F79 stands out on the helical face of shikimate dehydrogenase considered here, an aromatic residue among the nonpolar I68, L74 and A80. Charged target residues, including R69, D72, E73, K129 and K137, border this patch.

The target sequence is: MRKFGLIGFPLIHSFSESYFQDKFFKEGITSCQYQNYIIQDVKSITSLLEKENLSGFNITIPYKESIIRFLDELSSEAFAIGAVNTVVRKNEKWIGHNTDWIGFYESIKPLLQTHHKKALVLGSGGASKAIVYAFKKLGIEPLIISRKEGYTNYSEITKNLLREHLIIVNCTPLGTYPKTDEYPSIPYEILSKKHLLYDLIYNPTESRFLKYGKANKANIKNGLEMLQRQAEAAWSIWNS

The starting design is a 78-residue minibinder: LASTYEEPEAEFDAAGGDEEKMRAVLDRYLEAVEDNEDVKGMKEFIAEVVRDNPDDKEFKRRVFRLGLREAFELIQEQ

Predicted complex (target, then binder):
Amino acid sequence: MRKFGLIGFPLIHSFSESYFQDKFFKEGITSCQYQNYIIQDVKSITSLLEKENLSGFNITIPYKESIIRFLDELSSEAFAIGAVNTVVRKNEKWIGHNTDWIGFYESIKPLLQTHHKKALVLGSGGASKAIVYAFKKLGIEPLIISRKEGYTNYSEITKNLLREHLIIVNCTPLGTYPKTDEYPSIPYEILSKKHLLYDLIYNPTESRFLKYGKANKANIKNGLEMLQRQAEAAWSIWNS
Amino acid sequence: LASTYEEPEAEFDAAGGDEEKMRAVLDRYLEAVEDNEDVKGMKEFIAEVVRDNPDDKEFKRRVFRLGLREAFELIQEQ
């Protein structure tokens, strides 16, 4: 029996548990199980790993960066990103990977056109690090927008900035269930049919961010495919 | 530079937890790696960890050790 799981807090509406349980059922995989492991302190990871005998796991909010202190190795890209969402056990070592960038990369690439050369990345957390990495791999210039010091602030988003940055990615939790009325503060009236708005949120299917983009003729994408593809990339790592 | 990871590991362990000495070992190996976007990102993350964690010696040591291992692997590949 190979045991996997998702580690995070609070995991109330997590994607990965139901995804892998459905996958195992549909594919006739009876030798694997996947469950949520809620921990309130990343220091609890050591005792969890001793107790549960996991073959690998995923990491989500808020532990994608802090988990690194408990790992024996990182892949080059996970190191470059500075955040981990996938861990595999090999030869009694814990090896960190990042598949979020893969999920984003694969889901957005078919939507890109020649005029998509620059992107605004809304939010400065661990998810945005993977998005920035993916954009660099796509040859697209990212600019992080954040309220935190050291970043371009939302108040600096001018008409010209939006005309230059035809991709806009919401990496914030604004608009996720249950606070579906929230949305990032950008000048939506400037958007056009050349703009692509990508929301990492998948519930609701169309966030307020996406609805305002659509109303202004932008192309839209939610985060469901990204989540599916990052999960499959994790599965590939666990079986390699 | 070293031909097996045992030598970089021994140098790192000999630093005895001294942050400057551990970083010096790491930086020597990182400077030998061919530069690219991933290597630039690794250097940036290491700098971020040092800046953001002034009092967390164990986390910094772990990140330096992870960096040394990866730098050595990259040198072997080039």
């Amino acid at each position: 029996m190979r045991k996997f799981g998702l580690i995070g807090f609070p995991l109330i509406h997590s994607f990965s548990e139901s995804y892998f349980q459905d996958k195992f059922f549909k594919e006739g995989i009876t030798s694997c199980q996947y469950q949520n492991y809620i921990i309130q302190d990343v220091k609890s990871i050591t005792s969890l790993l001793e107790k549960e005998n996991l073959s690998g796991f995923n990491i989500t909010i808020p532990y994608k960066e802090s988990i690194i202190r408990f790992l024996d190795e990182l892949s080059s890209e996970a190191f470059a990103i500075g955040a981990v969402n996938t861990v595999v056990r090999k030869n009694e070592k814990w090896i960190g990977h990042n598949t979020d960038w893969i999920g984003f990369y694969e889901s957005i690439k078919p939507l890109l056109q020649t005029h998509h050369k620059k992107a605004l990345v809304l939010g400065s957390g661990g998810a945005s690090k993977a998005i920035v990495y993916a954009f660099k791999k796509l040859g697209i210039e990212p600019l992080i927008i954040s309220r935190k010091e050291g970043y371009t602030n939302y108040s600096e988003i001018t008409k010209n900035l939006l005309r230059e940055h035809l991709i806009i990615v919401n990496c914030t939790p604004l608009g996720t269930y249950p606070k579906t009325d929230e949305y990032p503060s950008i000048p939506y009236e400037i958007l056009s049919k050349k703009h692509l708005l990508y929301d990492l949120i998948y519930n609701p299917t169309e966030s307020r961010f996406l609805k305002y983009g659509k109303a202004n003729k932008a192309n839209i994408k939610n985060g469901l495919e990204m989540l599916q593809r990052q999960a499959e990339a994790a599965w590939s790592i666990w079986n390699s | 530079l070293a031909s097996t990871y045992e030598e970089p590991e021994a140098e790192f362990d000999a630093a005895g937890g001294d942050e400057e000495k551990m970083r010096a070992v790491l930086d020597r190996y990182l400077e030998a790696v061919e530069d690219n976007e991933d290597v630039k990102g690794m250097k940036e993350f290491i700098a971020e960890v040092v800046r953001d964690n002034p009092d967390d010696k164990e986390f910094k040591r772990r990140v330096f050790r992870l960096g040394l291992r990866e730098a050595f692997e990259l040198i072997q590949e080039q």

The binder meets the target mainly through its third and fourth helices. Each variant is compared with the parent sequence, meaning the best design up to that point. All structures are computer models, and every effect on binding is predicted by evaluating them rather than measured.

## Variant 1: G41→V

Binder G41, in helix 3, only grazes target F79 and A80. In the model, G41→V appears to leave the binder far worse at binding the target. No reliable pose emerges, and glycine stays. The helix probably lies too close to the target here to admit a branched side chain.

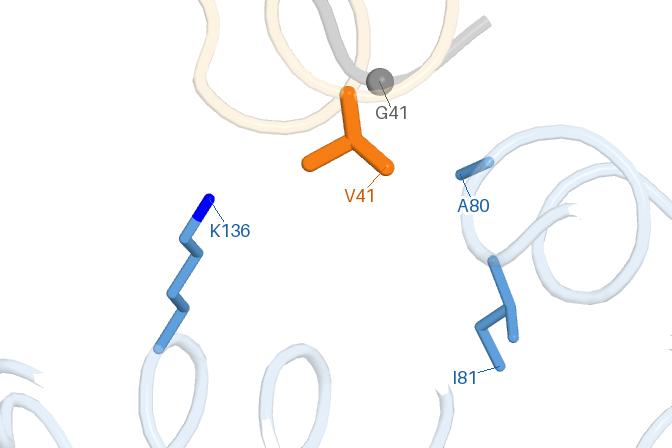
G41→V beside target A80, I81 and K136, with the old side chain in gray, the new one in orange and target residues in blue. These views use one predicted model apiece and draw its polar contacts as dashes; the description keeps to bonds found in a majority of the models.

## Variant 2: E37→A

Binder E37 lies in a loop and makes marginal contact with target K136. The prediction for E37→A is a large setback. The binder can no longer be placed with confidence. Losing a negative charge near the target's lysines might contribute, but so faint a contact does not explain the result.

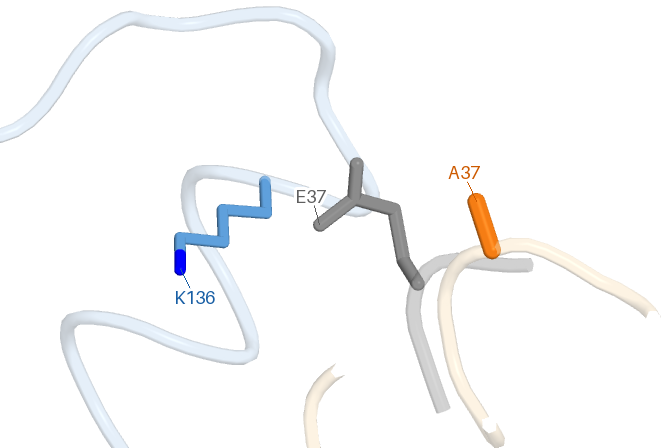
E37→A laid onto the pose of the parent sequence, with target K136.

## Variant 3: D56→H

Another binder loop residue, D56, forms a salt bridge with target R69. Under D56→H, the interface is expected to become much weaker. The model finds no convincing arrangement of the chains. Histidine is bulkier than aspartate and mostly neutral, so the likely cost is the charge pairing with the arginine.

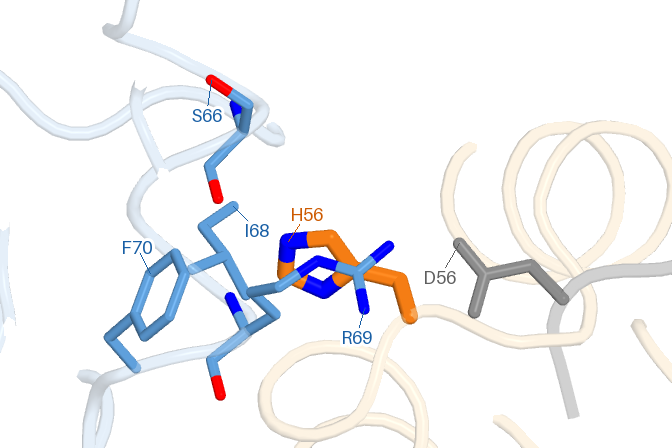
D56→H superimposed on the earlier pose, with target S66, I68, R69 and F70.

## Variant 4: M42→F

In helix 3, binder M42 rests against target F79 and A80. Introduced into the parent sequence, M42→F produces a predicted loss in binding. The ring keeps both contacts and reaches target S76. Binder D38 and E70 gain contact with target A80 and F79 respectively, while binder L66 leaves target D72. The added contacts bring no benefit, perhaps because a rigid ring fits less comfortably than flexible methionine.

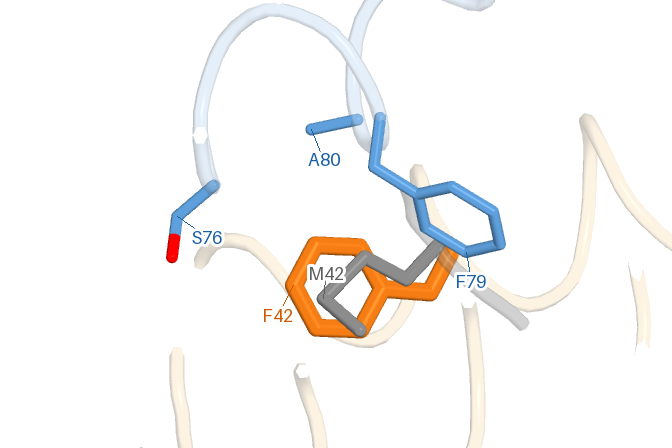
M42→F with target S76, F79 and A80.

## Variant 5: E48→M

Binder E48, in helix 3, pairs with target K129 but also lies near the like charge of target E65. Applied to this binder, E48→M yields predicted binding about equal to that of the parent sequence. Methionine merely brushes K129. Binder E37 gains a salt bridge to target K137, the hydrogen bond with target S76 passes from binder E70 to D38, and binder F59 loses target I68. Removing an attraction and a repulsion together may roughly balance out, and the mutation is not kept.

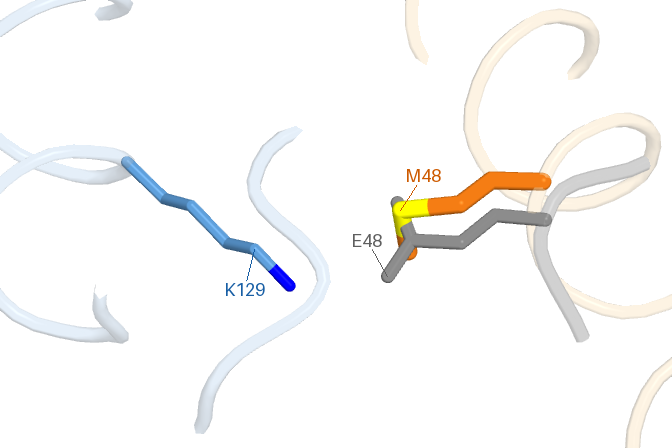
E48→M with target K129.

## Variant 6: V63→Y

Binder V63, in helix 4, lies against target F79. In the model, V63→Y appears to make the binder much poorer at binding. No dependable complex results. Valine probably occupies a confined space beside F79, where a long aromatic side chain would force the surfaces apart.

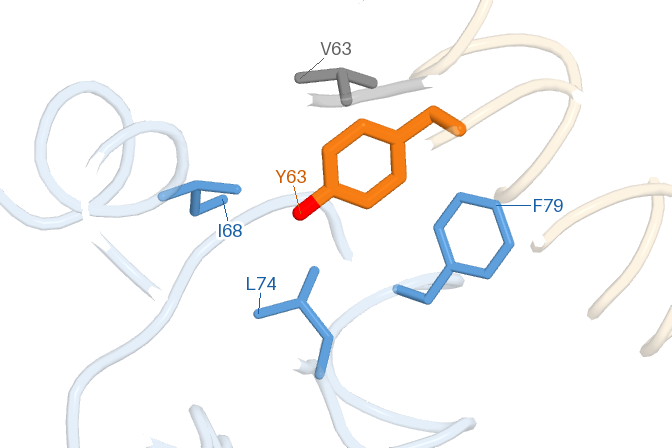
V63→Y with target I68, L74 and F79.

## Variant 7: F45→I

From helix 3, binder F45 spans target I68, F79 and G82. In sum, F45→I is a major predicted setback. Isoleucine retains F79 and G82 but falls short of I68. Binder M42 also loses target A80, and binder E48 moves away from target K129 and E65, although binder D38 gains contact with target S76. Hydrophobicity alone seems insufficient here, and the reach of the flat ring may help to seat the whole helix.

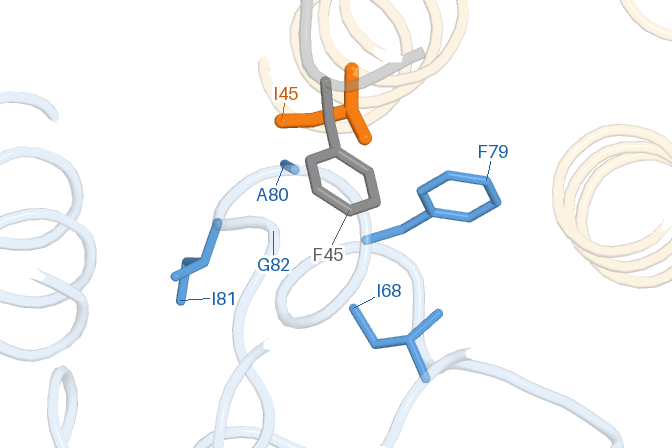
F45→I with target I68, F79, A80, I81 and G82.

## Variant 8: V63→W

This mutation puts tryptophan in place of binder V63, the helix 4 neighbour of target F79. Under V63→W, the modelled interface becomes far weaker. As with tyrosine, the binder's position is left uncertain. The two results together suggest that large rings do not fit here, despite the prospect of aromatic stacking with F79.

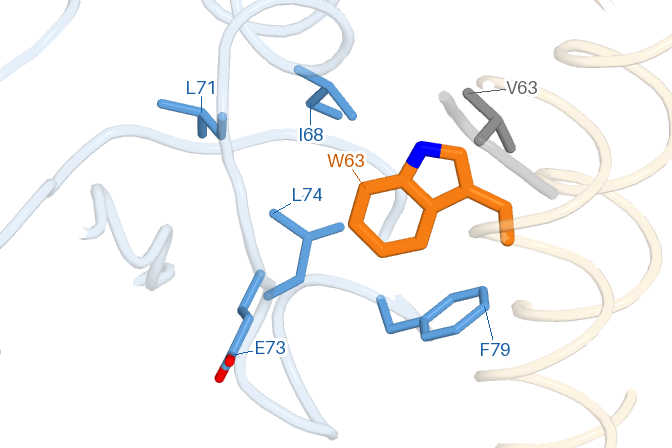
V63→W with target I68, L71, E73, L74 and F79.

## Variant 9: F59→D

Binder F59, in helix 4, leans on target I68 and R69. Introducing F59→D into the parent sequence produces a severe loss in predicted binding. There is no trustworthy pose to inspect. Aspartate could in principle pair with R69, but it presumably cannot replace the broad surface that a ring offers to the arginine and its surroundings.

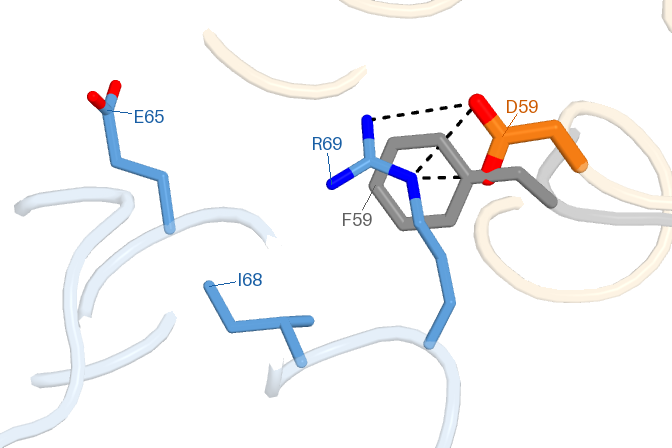
F59→D with target E65, I68 and R69.

## Variant 10: R62→Y

Binder R62, in helix 4, lies along target R69 and hydrogen-bonds to the backbone of target L71. Applied to this binder, R62→Y yields a much looser predicted complex. The model settles on no clear binding mode. The interface may depend at this stage on arginine's flexible reach to the backbone, though without a pose the cause is uncertain.

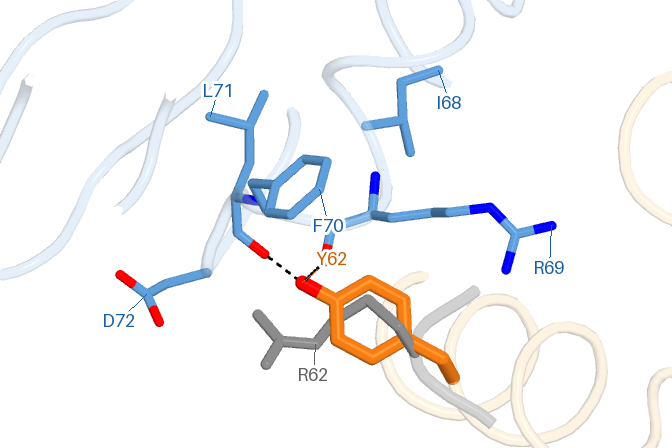
R62→Y with target I68, R69, F70, L71 and D72.

## Variant 11: L66→Y

Binder L66, in helix 4, nestles among target D72, E73, L74 and F79. In the model, L66→Y appears to leave the binder far less able to bind. It cannot be docked with confidence. Leucine probably fits the hollow between the target loop and F79 closely, leaving no room for a longer side chain with a polar tip.

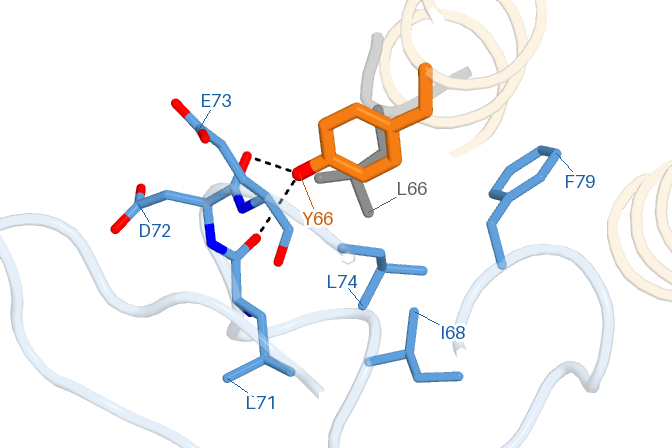
L66→Y with target I68, L71, D72, E73, L74 and F79.

## Variant 12: F59→Y

This mutation adds a hydroxyl to binder F59, the helix 4 ring that touches target I68 and R69. The prediction for F59→Y is an improvement, and the variant becomes the parent sequence. Tyrosine keeps R69 but gives up I68. Binder Y5, in helix 1, now touches and hydrogen-bonds to target E73. The salt bridge with target K137 passes from binder D38 to E37, and binder E70 loses its hydrogen bond to the side chain of target S76.

A more polar ring may suit this charged border while preserving the contact with arginine. Because Y59 gains no partner of its own, the benefit may also come from a small shift of the whole binder.

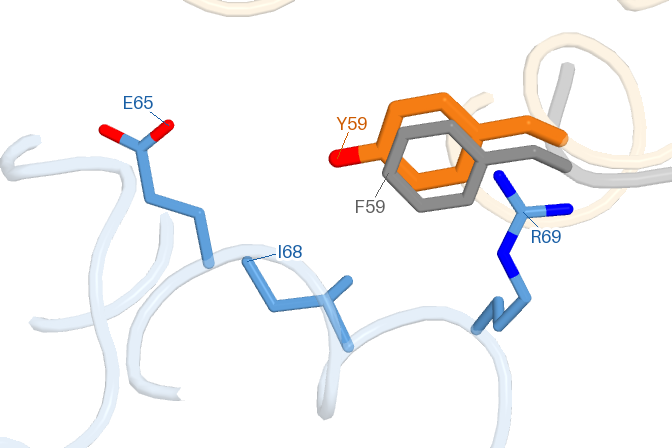
F59→Y with target E65, I68 and R69.

## Variant 13: E70→V

In the new parent sequence, binder E70 in helix 4 touches target S75 and S76 and hydrogen-bonds to the S76 backbone. Under E70→V, the interface is expected to become stronger, and the mutation is carried forward with Y59. Valine sits against target L74, S76 and F79. Salt bridges appear between binder E44 and target K136 and between binder R62 and target D72. The binder's own L74 meets target S76, while binder M42 loses that contact.

A compact nonpolar side chain probably extends the hydrophobic cluster around F79 and avoids the cost of partly burying a carboxylate.

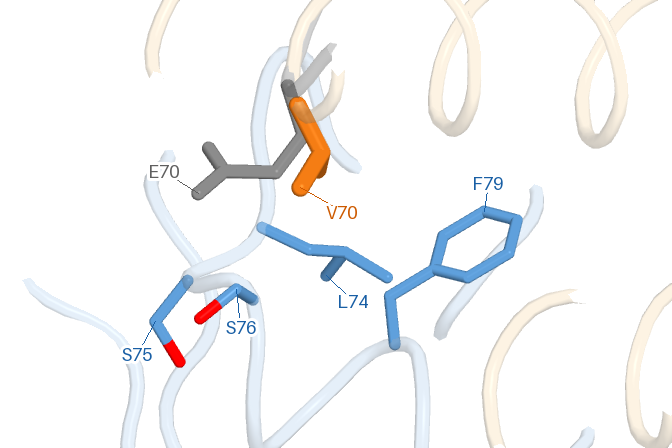
E70→V with target L74, S75, S76 and F79.

## Variant 14: V70→H

Binder V70 now contacts target L74, S76 and F79. Introduced into the parent sequence, V70→H produces a loss in computed binding, so valine stays. Histidine touches S76 and F79 and hydrogen-bonds to the backbone of target L74. Binder E37 and D38 gain contacts with target K137, and binder F45 with target L74, but binder Y5 loses target E73 and D38 loses its hydrogen bond to target S76. As with glutamate, a backbone hydrogen bond seems a poor substitute for snug nonpolar packing.

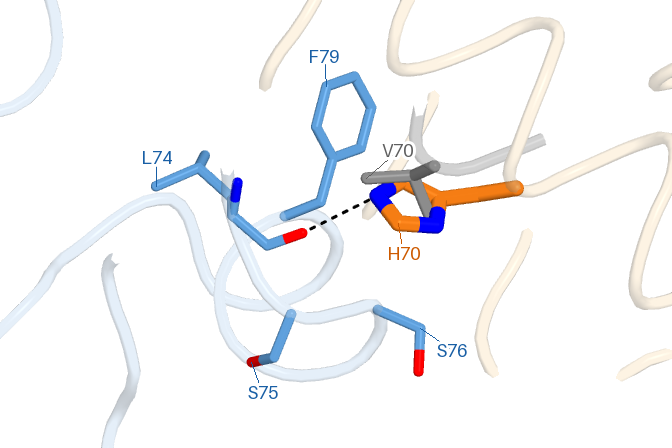
V70→H with target L74, S75, S76 and F79.

## Variant 15: R62→Y

With Y59 and V70 present, binder R62 lies against target R69, hydrogen-bonds to the backbones of target R69 and L71, and pairs with target D72. Applied to this binder, R62→Y yields predicted binding comparable to that of the parent sequence, and it is not retained. Tyrosine preserves the packing and backbone bonds but lacks the salt bridge, and binder L66 also loses D72.

The same mutation was very damaging in variant 10. Plausibly the improved interface now holds the binder in place well enough for the hydroxyl to take over arginine's hydrogen bonding.

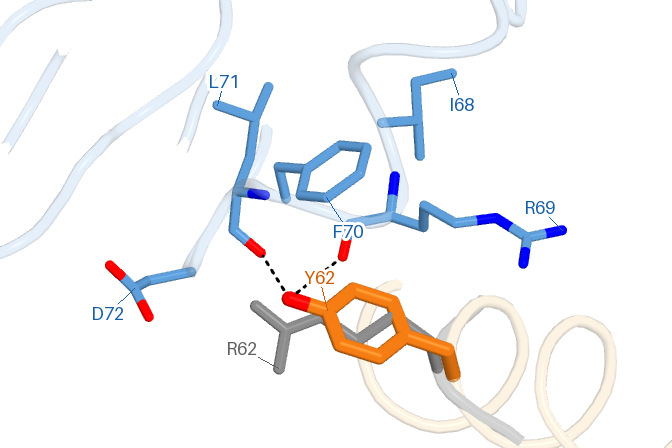
R62→Y beside target I68, R69, F70, L71 and D72.

## Variant 16: R62→K

Lysine keeps the positive charge of binder R62, whose target partners are R69, L71 and D72. In the model, R62→K appears to leave the binder no better or worse at binding, and arginine remains. Lysine still rests on R69 and bonds to the L71 backbone, but makes neither the R69 backbone bond nor the salt bridge. Taken with the preceding variant, this suggests that pairing with D72 adds little.

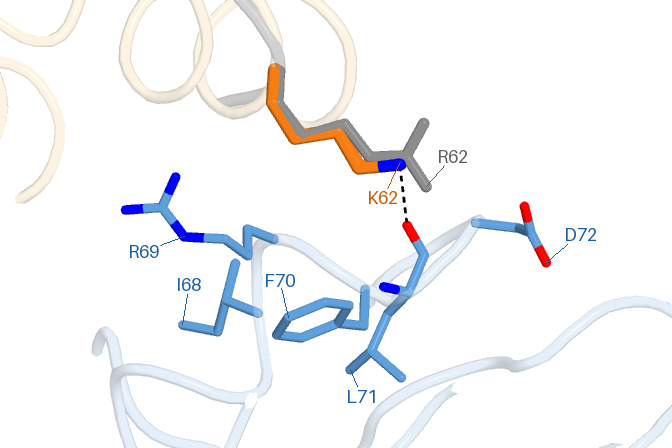
R62→K with target I68, R69, F70, L71 and D72.

## Variant 17: E37→P

The binder's loop residue E37 now forms a salt bridge with target K137. Overall, E37→P is predicted to be a neutral change, and it is not adopted. Proline only skims K137, so the charge seems dispensable in this parent sequence. Proline may compensate by stiffening the loop, but alanine was tried in an earlier background, and the contacts do not explain the contrast.

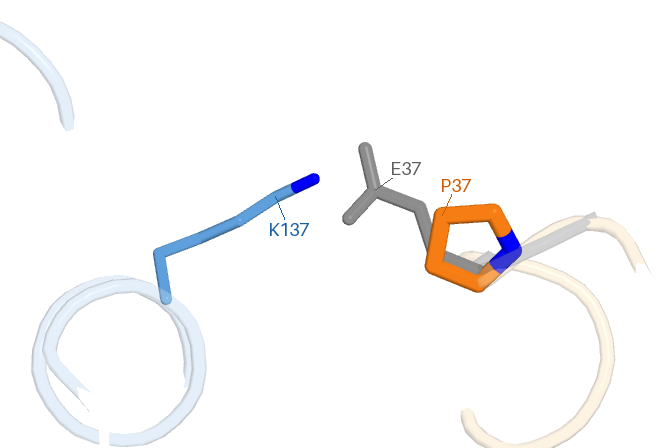
E37→P with target K137.

## Variant 18: G67→Y

Binder G67, in helix 4, makes only glancing contact with target F79. Under G67→Y, the interface is predicted to become far weaker. No credible pose is found, and glycine is kept. As at position 41, the lack of a side chain probably lets the helix approach F79 closely.

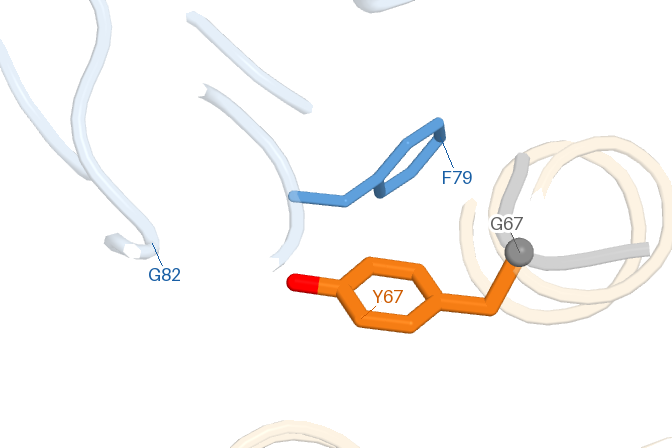
G67→Y with target F79 and G82.

## The design and its interface

The best design overall is variant 13, which carries F59→Y/E70→V. Its modelled interface is confident, and it is predicted to bind far better than the starting design.

Its sequence is: LASTYEEPEAEFDAAGGDEEKMRAVLDRYLEAVEDNEDVKGMKEFIAEVVRDNPDDKEYKRRVFRLGLRVAFELIQEQ

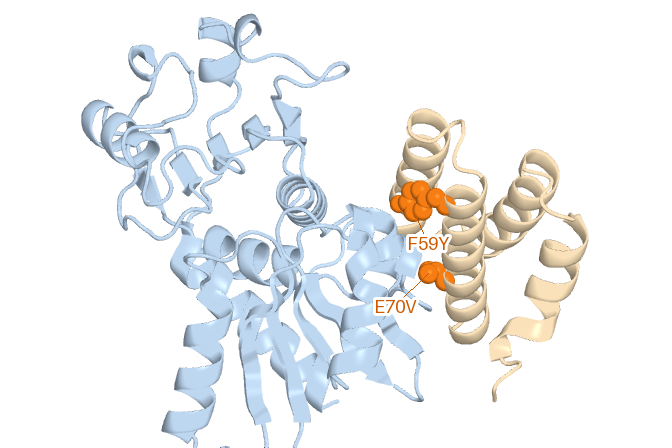
The whole final complex, with the target in pale blue, the binder in pale orange and the side chains changed by F59→Y/E70→V as orange spheres.

The predictions favor a binder that encloses target F79 in closely fitted nonpolar side chains: flexible M42, aromatic F45, compact V63 and V70, L66, and the unvaried I46. Glycine is preferred to the larger residues tried at 41 and 67, where sparse contact probably signals a lack of room.

At the border, the models favor tyrosine at binder position 59 and aspartate at 56, both facing target R69. Position 62 appears to suit a long side chain that can hydrogen-bond to the backbone of target L71, with arginine, lysine and tyrosine comparable once Y59 and V70 are present. The salt bridges of binder E37, E48 and R62 can each be given up in at least one setting, although alanine at 37 and tyrosine at 62 fare very poorly in the starting design. The main things to avoid are aromatic bulk at 42, 63, 66 and 67, loss of the rings at 45 and 59, and charged or polar side chains at 70.